User: Which surface of the target, a PqqD family protein from Gammaproteobacteria, does this antibody Fv cover?

Target: MTYINQKRKEVRTIQIEQELMLHDPAVHKVYVLNPTAVCVWDLCDGKHTIEQMVAAVSTQFDNTAQADISEDVQQTLDWFSEYGLLEKKGS

Starting design: VH: QVQLVESGGGLVKPGGSLRLSCVSSGFDFDKSSMSWVRQAPGGGLEWVANIDNKGAIKYYVDSVKGRFTSSRDNTKNSLFLQLNSLRAEDTGIYYCTRNDDFILNWGQGTLVTVSS VL: DVVLTQSPLSLPVILGQPASISCRSSQSWLEDGSENDMNWFQQRPGQSPRRLIYKVTKKDSGVPERFSGSGSGTDFTLEISRVEAEDVGIYYCMQSYYRQPTFGQGTKVEIK

The two are predicted to dock like this:
Amino acid sequence: MTYINQKRKEVRTIQIEQELMLHDPAVHKVYVLNPTAVCVWDLCDGKHTIEQMVAAVSTQFDNTAQADISEDVQQTLDWFSEYGLLEKKGS
Amino acid sequence: QVQLVESGGGLVKPGGSLRLSCVSSGFDFDKSSMSWVRQAPGGGLEWVANIDNKGAIKYYVDSVKGRFTSSRDNTKNSLFLQLNSLRAEDTGIYYCTRNDDFILNWGQGTLVTVSS
Amino acid sequence: DVVLTQSPLSLPVILGQPASISCRSSQSWLEDGSENDMNWFQQRPGQSPRRLIYKVTKKDSGVPERFSGSGSGTDFTLEISRVEAEDVGIYYCMQSYYRQPTFGQGTKVEIK
Repeated sequence: MTYINQKRKEVRTIQIEQELMLHDPAVHKVYVLNPTAVCVWDLCDGKHTIEQMVAAVSTQFDNTAQADISEDVQQTLDWFSEYGLLEKKGS
Repeated sequence: QVQLVESGGGLVKPGGSLRLSCVSSGFDFDKSSMSWVRQAPGGGLEWVANIDNKGAIKYYVDSVKGRFTSSRDNTKNSLFLQLNSLRAEDTGIYYCTRNDDFILNWGQGTLVTVSS
Repeated sequence: DVVLTQSPLSLPVILGQPASISCRSSQSWLEDGSENDMNWFQQRPGQSPRRLIYKVTKKDSGVPERFSGSGSGTDFTLEISRVEAEDVGIYYCMQSYYRQPTFGQGTKVEIK
């Protein structure tokens, strides 16, 4: 499957303290994101590059080891794609 | 070799709570996604929860939404499942599973019985 | 949601004879080859499940040659060419959709 880094508009969100709950009503599934994954998710608007996402996470969590942030962002995006939470490329 | 040892099951009344634990060895726990799979008395299997290696994204099946919470402690190679507001249909054997290649390794299971 | 229907649900067998278990999926993933993710698990009495077959036809490590998987579209089969006493137990097919596994209801294999 091919995805772009843009939230599917059908996915609903509920903020619960420090976590975000995603509800995908098309498949009746629930996902809970930690703060780092929320930061990445908020930037999935089809307009941010992965480098911009890494920069945002680095700034928000500046006490975290830099070498791991790029890998974490990419892995988070990979999971969003694998769970079908991102828009498919229309091409 | 790979070992996954569950504990914390028991008999509880409807509405009660239990906390399941799974201690692992023989693989890089902090690089593995982990899951909970339950087996009903009739044999049916259901994948109820998953947590990635960093705990960034947790998955739950709708039937346990808001009632079950998975967590992990990578320093202790431990996986947890908090079971709240238990119902009779939650009765079953709960397996801790390593999920690197979809349900690769299974523990021995711990029995949860929800009965009046 | 994908429903996997196994048949038969109970399979009495004779030692040394072949056995066959069917798994039918309510959906097909043919357009991108997603049926390649069909798996088979064996659960011996008193044990946890063990993977036998993945990606429809591939044997997991240590699985005897008498086990084979096949199928495409919505129809998948596990075959045991010559049943041995250690093959008694419950067999499950399993697939994933968006990394969310679903299981067949199981087939109990027992010696006549």

Reply: It covers a strand around target Lys29 to Leu33 and a helix bearing Trp79, Phe80, Glu82 and Tyr83. Heavy CDR-H2 pairs with the strand, while light CDR-L3 meets the helix's end. Numbering is sequential along each chain. All structures and binding effects here are computed, presumably reasonable guesses rather than measurements.

User: Heavy Lys58 shares a backbone hydrogen bond with target Val32, and light Tyr98 rests against target Glu82, Tyr83 and Gly84. Evaluate heavy K58R with light Y98N: better binder, worse binder, or equivalent?

Reply: A far better binder, as predicted, so both substitutions carry forward. Arg58 keeps the backbone bond, lies against Val32 and forms a salt bridge with target Glu19. Asn98 only grazes the helix's end, and light Asp1 pairs with target Lys29. Arginine's reach plausibly helps, though neither substitution is tested alone.

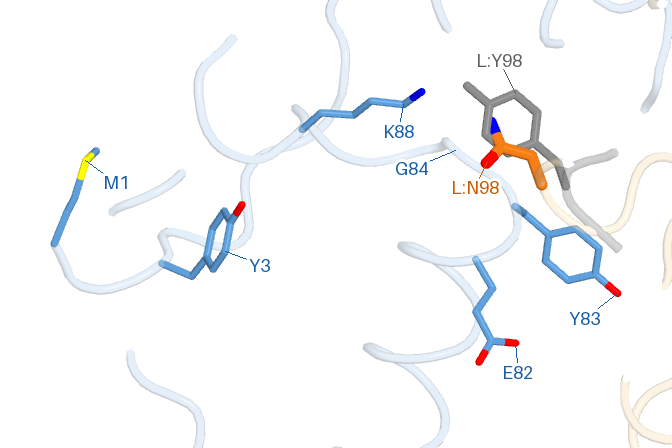
Light Y98N, old side chain gray and new orange, with target residues in blue, including Glu82, Tyr83 and Gly84. In every panel, a dashed line is a polar contact in that particular model; the text counts only contacts that most of the models share.

User: Heavy Arg58 now reaches target Glu19, and heavy Tyr59 leans on target Lys29 and Tyr31. Tell me what heavy R58H with Y59D does to affinity.

Reply: It lowers predicted affinity sharply. No reliable pose emerges, so the new contacts are unknown. Removing both a long cation and an aromatic ring may leave the strand poorly held.

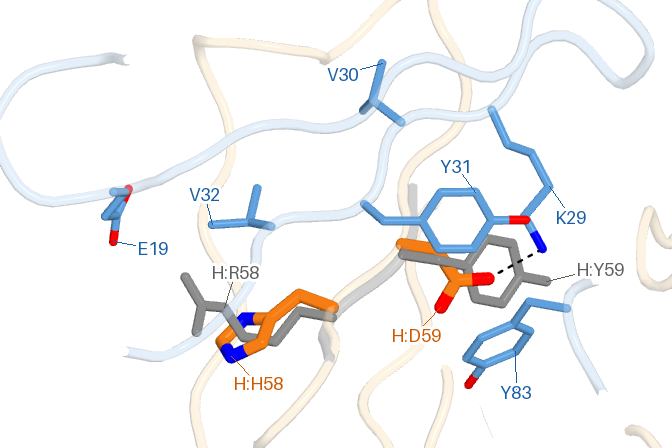
Heavy R58H and Y59D, with target Glu19, Lys29, Tyr31 and Val32.

User: Heavy Gly55 brushes target Asn34, and light Asn98 skims target Glu82 to Gly84. Is heavy G55Y with light N98G harmful or helpful?

Reply: Very harmful, apparently, and the prediction cannot place the antibody with confidence. Tyrosine might crowd CDR-H2, or glycine might slacken CDR-L3.

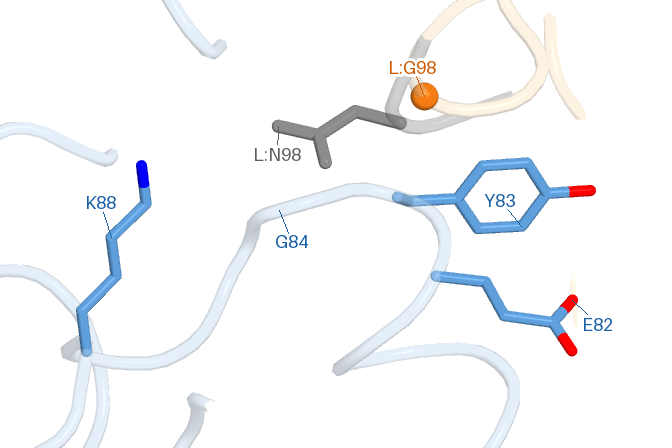
Light N98G, with target Glu82, Tyr83, Gly84 and Lys88.

User: Heavy Lys54 and Arg58 form salt bridges with target Asp72 and Glu19, respectively. If a variant with heavy K54E and R58T were made, would it lose grip?

Reply: Yes, its modelled grip would loosen greatly. Glu54 puts negative charge beside Asp72, Thr58 keeps only the backbone bond, and light Asp1 trades its bridge to target Lys29 for contact with His28. Both target acids probably prefer positive partners.

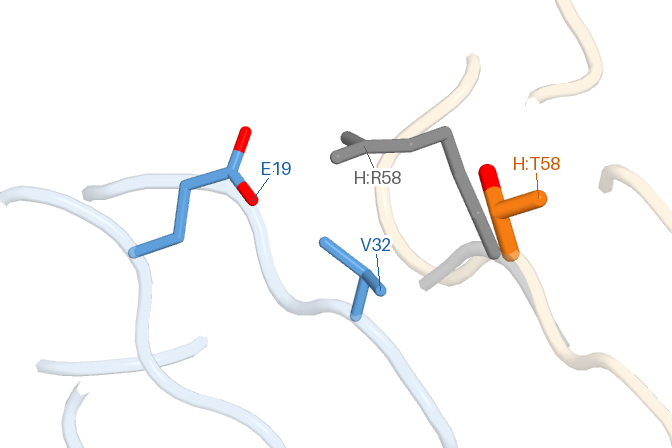
Heavy R58T, with target Glu19 and Val32.

User: Light Glu31 has no lasting target contact. Is the E31D variant better, worse, or equivalent?

Reply: About equivalent in the prediction, and it is not kept. Aspartate also stays clear of the target, so shortening this acid seems to matter little.

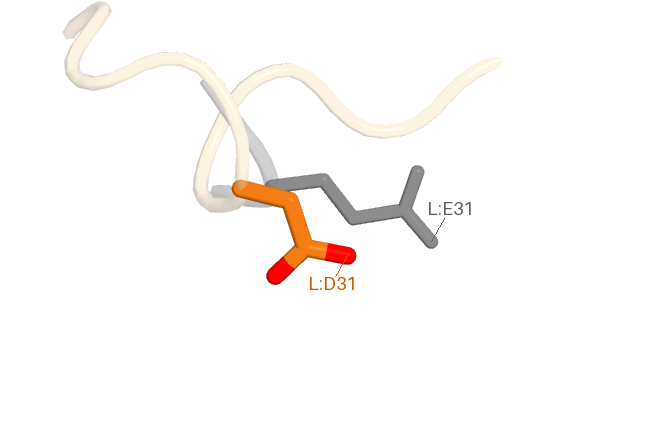
Light E31D, with the old binder laid onto the new pose and no target residue near enough to draw.

User: Heavy Gly55 only grazes target Asn34. What does G55D do to affinity?

Reply: It lowers the computed affinity. Asp55 gains a backbone hydrogen bond to Asn34, and heavy Lys54 meets target Trp79, but heavy Arg58 loses its bridge to target Glu19 and its packing against Val32. Those losses may outweigh the gains.

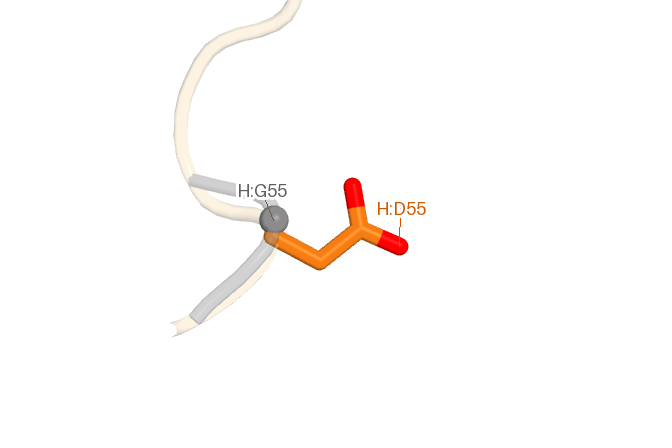
Heavy G55D, with no target residue close enough to show.

User: Heavy Asn50 hydrogen-bonds to target Tyr83, while heavy Arg58 holds target Glu19 and Val32. Is heavy N50V with R58K harmful or helpful?

Reply: Very harmful, by the prediction, which yields no trustworthy pose. Valine cannot make asparagine's side-chain hydrogen bond, and lysine lacks the Glu19 bridge in the starting design, so either could contribute.

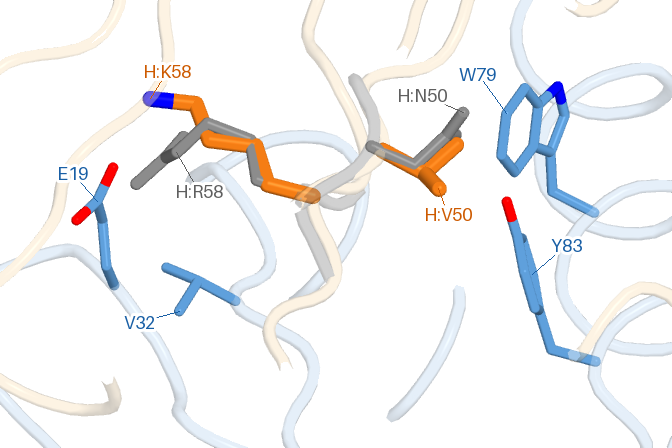
Heavy N50V and R58K, with target Glu19, Val32, Trp79 and Tyr83.

User: Light Gln100 touches target Val27 and hydrogen-bonds to Tyr31 and the Tyr83 backbone. Would the Q100N variant lose grip?

Reply: No, its grip is expected to tighten, making this the best design so far, and Q100N carries forward. Asn100 gives up those contacts and settles against target Lys29. The shorter amide may fit more comfortably, but the contacts alone do not explain the gain.

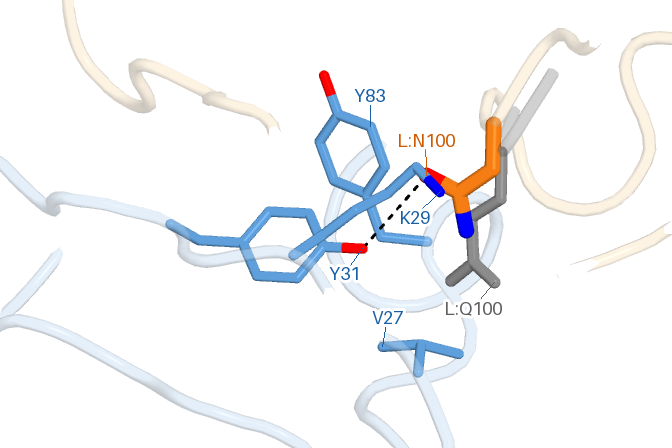
Light Q100N, with target Val27, Lys29, Tyr31 and Tyr83.

User: Light Lys58, in CDR-L2, makes no stable contact with the target. Evaluate light K58N: better, worse, or equivalent?

Reply: Predicted to be roughly equivalent, so lysine stays. Asparagine makes no contact either, suggesting that this charge contributes little.

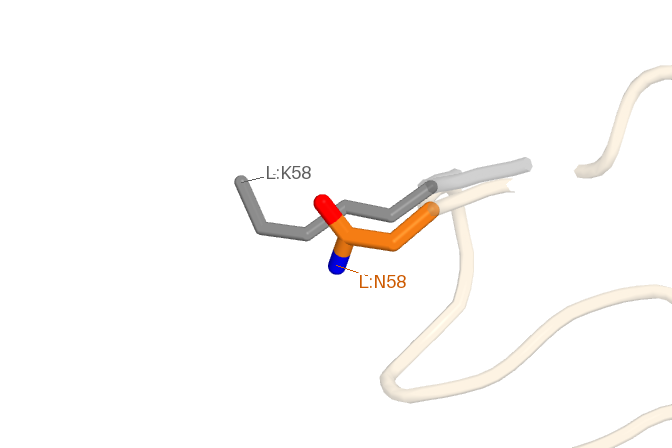
Light K58N, with no target residue within drawing range.

User: Light Arg99 lies against target Glu82 and Tyr83, forming a salt bridge with the former, while light Pro101 has no regular partner. Tell me what light R99K with P101Y does to affinity.

Reply: It lowers predicted affinity. Lys99 keeps the packing but loses the bridge, Tyr101 finds no partner, and heavy Tyr60 stops packing against target Val30. Positive charge alone may be insufficient, although replacing proline could also disturb the loop.

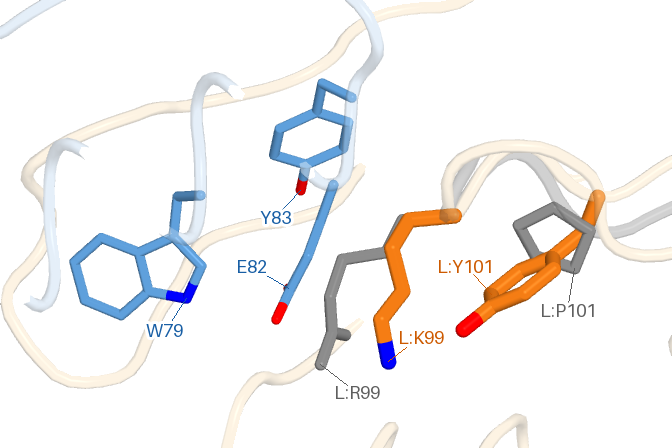
Light R99K and P101Y, with target Trp79, Glu82 and Tyr83.

User: Neither heavy Leu104 in CDR-H3 nor light Gly33 in CDR-L1 consistently touches the target. Is heavy L104A with light G33D harmful or helpful?

Reply: Harmful, the prediction suggests. Ala104 remains out of contact, Asp33 brushes target Met1, and heavy Ile57 loses contact with target Leu33. An indirect shift in the loops is possible, but its source is unclear.

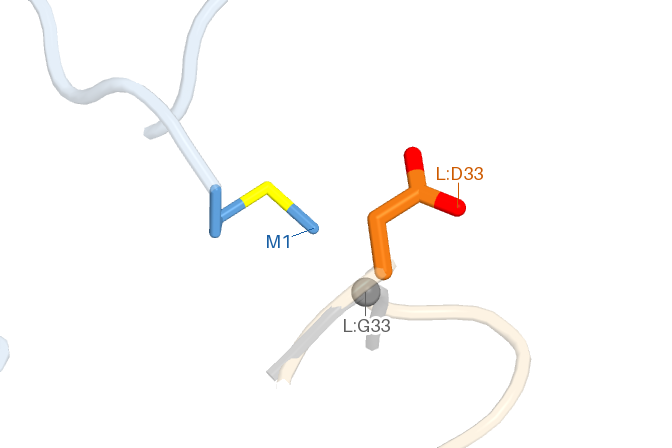
Light G33D, with target Met1.

User: Light Ser34, also in CDR-L1, sits off the interface. Would the S34G variant lose grip?

Reply: No, its modelled grip stays about the same, and serine is retained. Glycine likewise has no lasting target contact, so the hydroxyl appears dispensable.

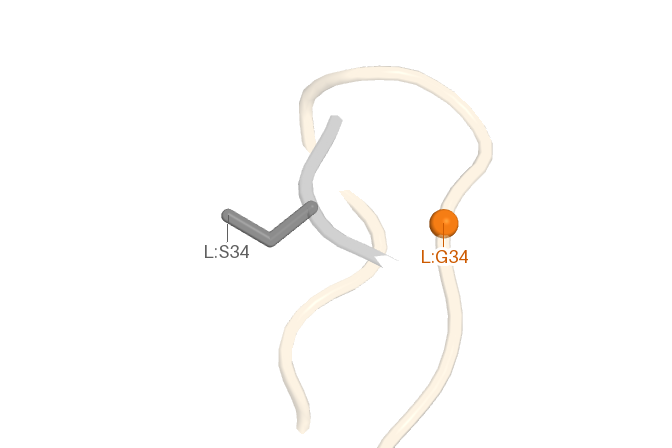
Light S34G, with no target residue near enough to appear.

User: Light Arg99 engages target Glu82 and Tyr83. Evaluate R99G: better binder, worse binder, or equivalent?

Reply: A worse binder, as computed. Gly99 hardly reaches either residue, and the salt bridge disappears. This single substitution suggests that the arginine side chain matters, though added flexibility could also cost something.

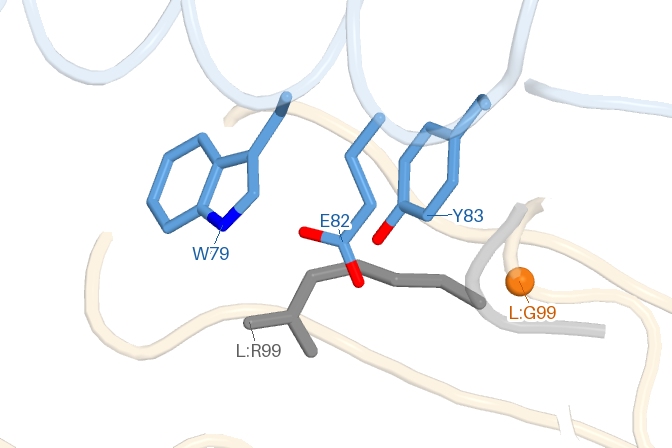
Light R99G, with target Trp79, Glu82 and Tyr83.

User: In the best design so far, heavy Arg58 holds target Glu19 and Val32, and light Asn98 rests on target Tyr83. What does heavy R58Q with light N98L do to affinity?

Reply: It lowers expected affinity steeply. Gln58 retains only the backbone bond, Leu98 shifts to target Gly84, and heavy Tyr60 loses its packing against target Val30. Every variant replacing Arg58 fares far worse, which implicates it, but each includes a second substitution.

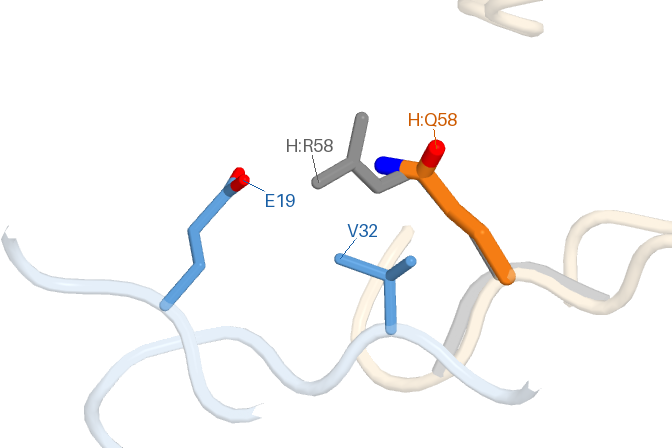
Heavy R58Q, with target Glu19 and Val32.

User: Light Arg99 pairs its charge with target Glu82. Is R99E harmful or helpful?

Reply: Harmful, apparently, in the prediction. Glu99 still lies against Glu82 and Tyr83 and gains a backbone hydrogen bond to target Lys29, but heavy Asn50 loses its bond to Tyr83. Repulsion between the neighboring glutamates probably contributes.

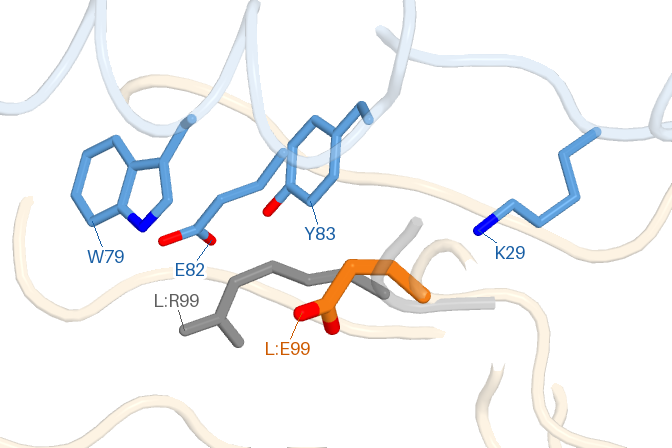
Light R99E, with target Lys29, Trp79, Glu82 and Tyr83.

User: Light Arg99 also offers surface for target Glu82 and Tyr83 to rest on. If the R99Y variant were made, would it lose grip?

Reply: Yes, its predicted grip would loosen. Tyr99 preserves that packing and hydrogen-bonds to Glu82, but a neutral hydrogen bond seems a poor replacement for the salt bridge.

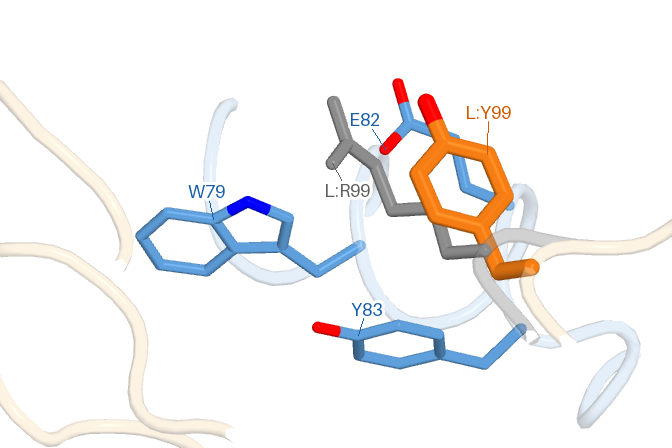
Light R99Y, with target Trp79, Glu82 and Tyr83.

User: Light Asp37 in CDR-L1 has no persistent target contact, whereas light Arg99 meets target Glu82 and Tyr83. Evaluate light D37G with R99G: better, worse, or equivalent?

Reply: Predicted to be worse. Gly37 adds no contact, Gly99 merely grazes Glu82, and heavy Asn50 loses its bond to Tyr83. Since R99G alone is also unfavorable, it may account for the decline.

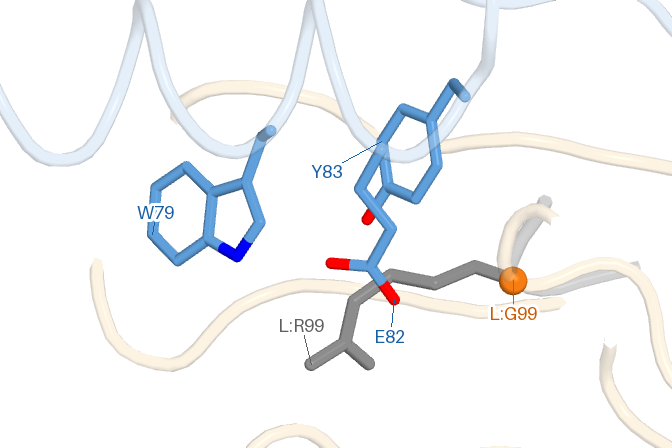
Light R99G in this paired variant, with target Trp79, Glu82 and Tyr83.

User: Heavy Gly55 skims target Asn34, and light Tyr97 hydrogen-bonds to target Lys88. Tell me what heavy G55N with light Y97F does to affinity.

Reply: It leaves computed affinity about unchanged, so neither is kept. Asn55 gains a backbone hydrogen bond to Asn34, Phe97 loses the Lys88 contact, and light Asn100 leaves target Lys29. These changes may cancel, or each may matter little.

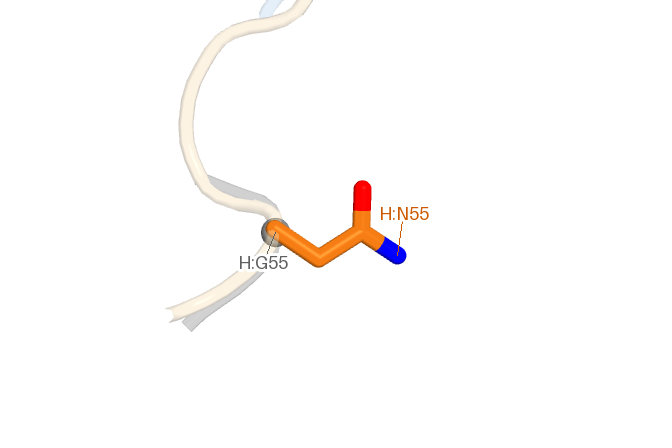
Heavy G55N, with no target residue close enough to draw.

User: Which design is best overall?

Reply: The one carrying heavy K58R with light Y98N and Q100N. It is predicted to bind far better than the start, with moderate confidence in its interface.

Final design: VH: QVQLVESGGGLVKPGGSLRLSCVSSGFDFDKSSMSWVRQAPGGGLEWVANIDNKGAIRYYVDSVKGRFTSSRDNTKNSLFLQLNSLRAEDTGIYYCTRNDDFILNWGQGTLVTVSS VL: DVVLTQSPLSLPVILGQPASISCRSSQSWLEDGSENDMNWFQQRPGQSPRRLIYKVTKKDSGVPERFSGSGSGTDFTLEISRVEAEDVGIYYCMQSYNRNPTFGQGTKVEIK

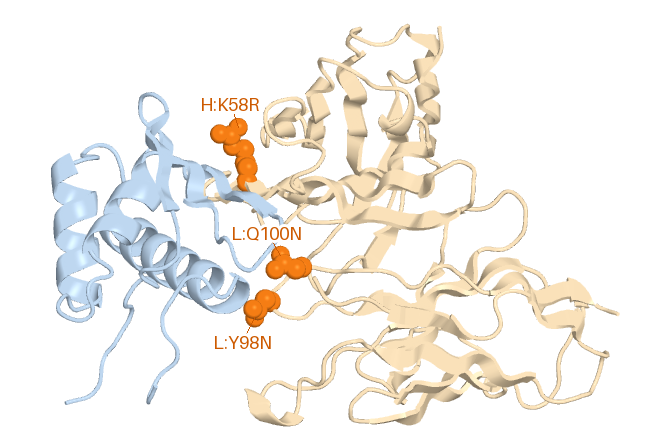
The whole final complex, target pale blue and binder pale orange, with side chains that differ from the start as orange spheres.

User: What does this target want from a binder?

Reply: The predictions favor backbone pairing along the target's strand, with heavy Ala56, Arg58, Tyr60 and Asp62 meeting target Asn34, Val32, Val30 and His28, respectively. Hydrophobic heavy Ile57 nestles among target Tyr31, Leu33, Trp79, Phe80 and Tyr83, though no variant tests it, and polar heavy Asn50 hydrogen-bonds to Tyr83.

Around that core, they favor arginines facing the target's acids: heavy Arg58 at Glu19 and light Arg99 at Glu82, the latter supported by single substitutions. A short amide suits light position 100, while asparagine at light 98 succeeds only as part of a pair.

They disfavor replacing either arginine, putting acids beside target Glu82 or probably Asp72, and placing aspartate at heavy 55. Substitutions away from the interface bring no predicted gain, and an extra hydrogen bond does not seem to repay a lost salt bridge.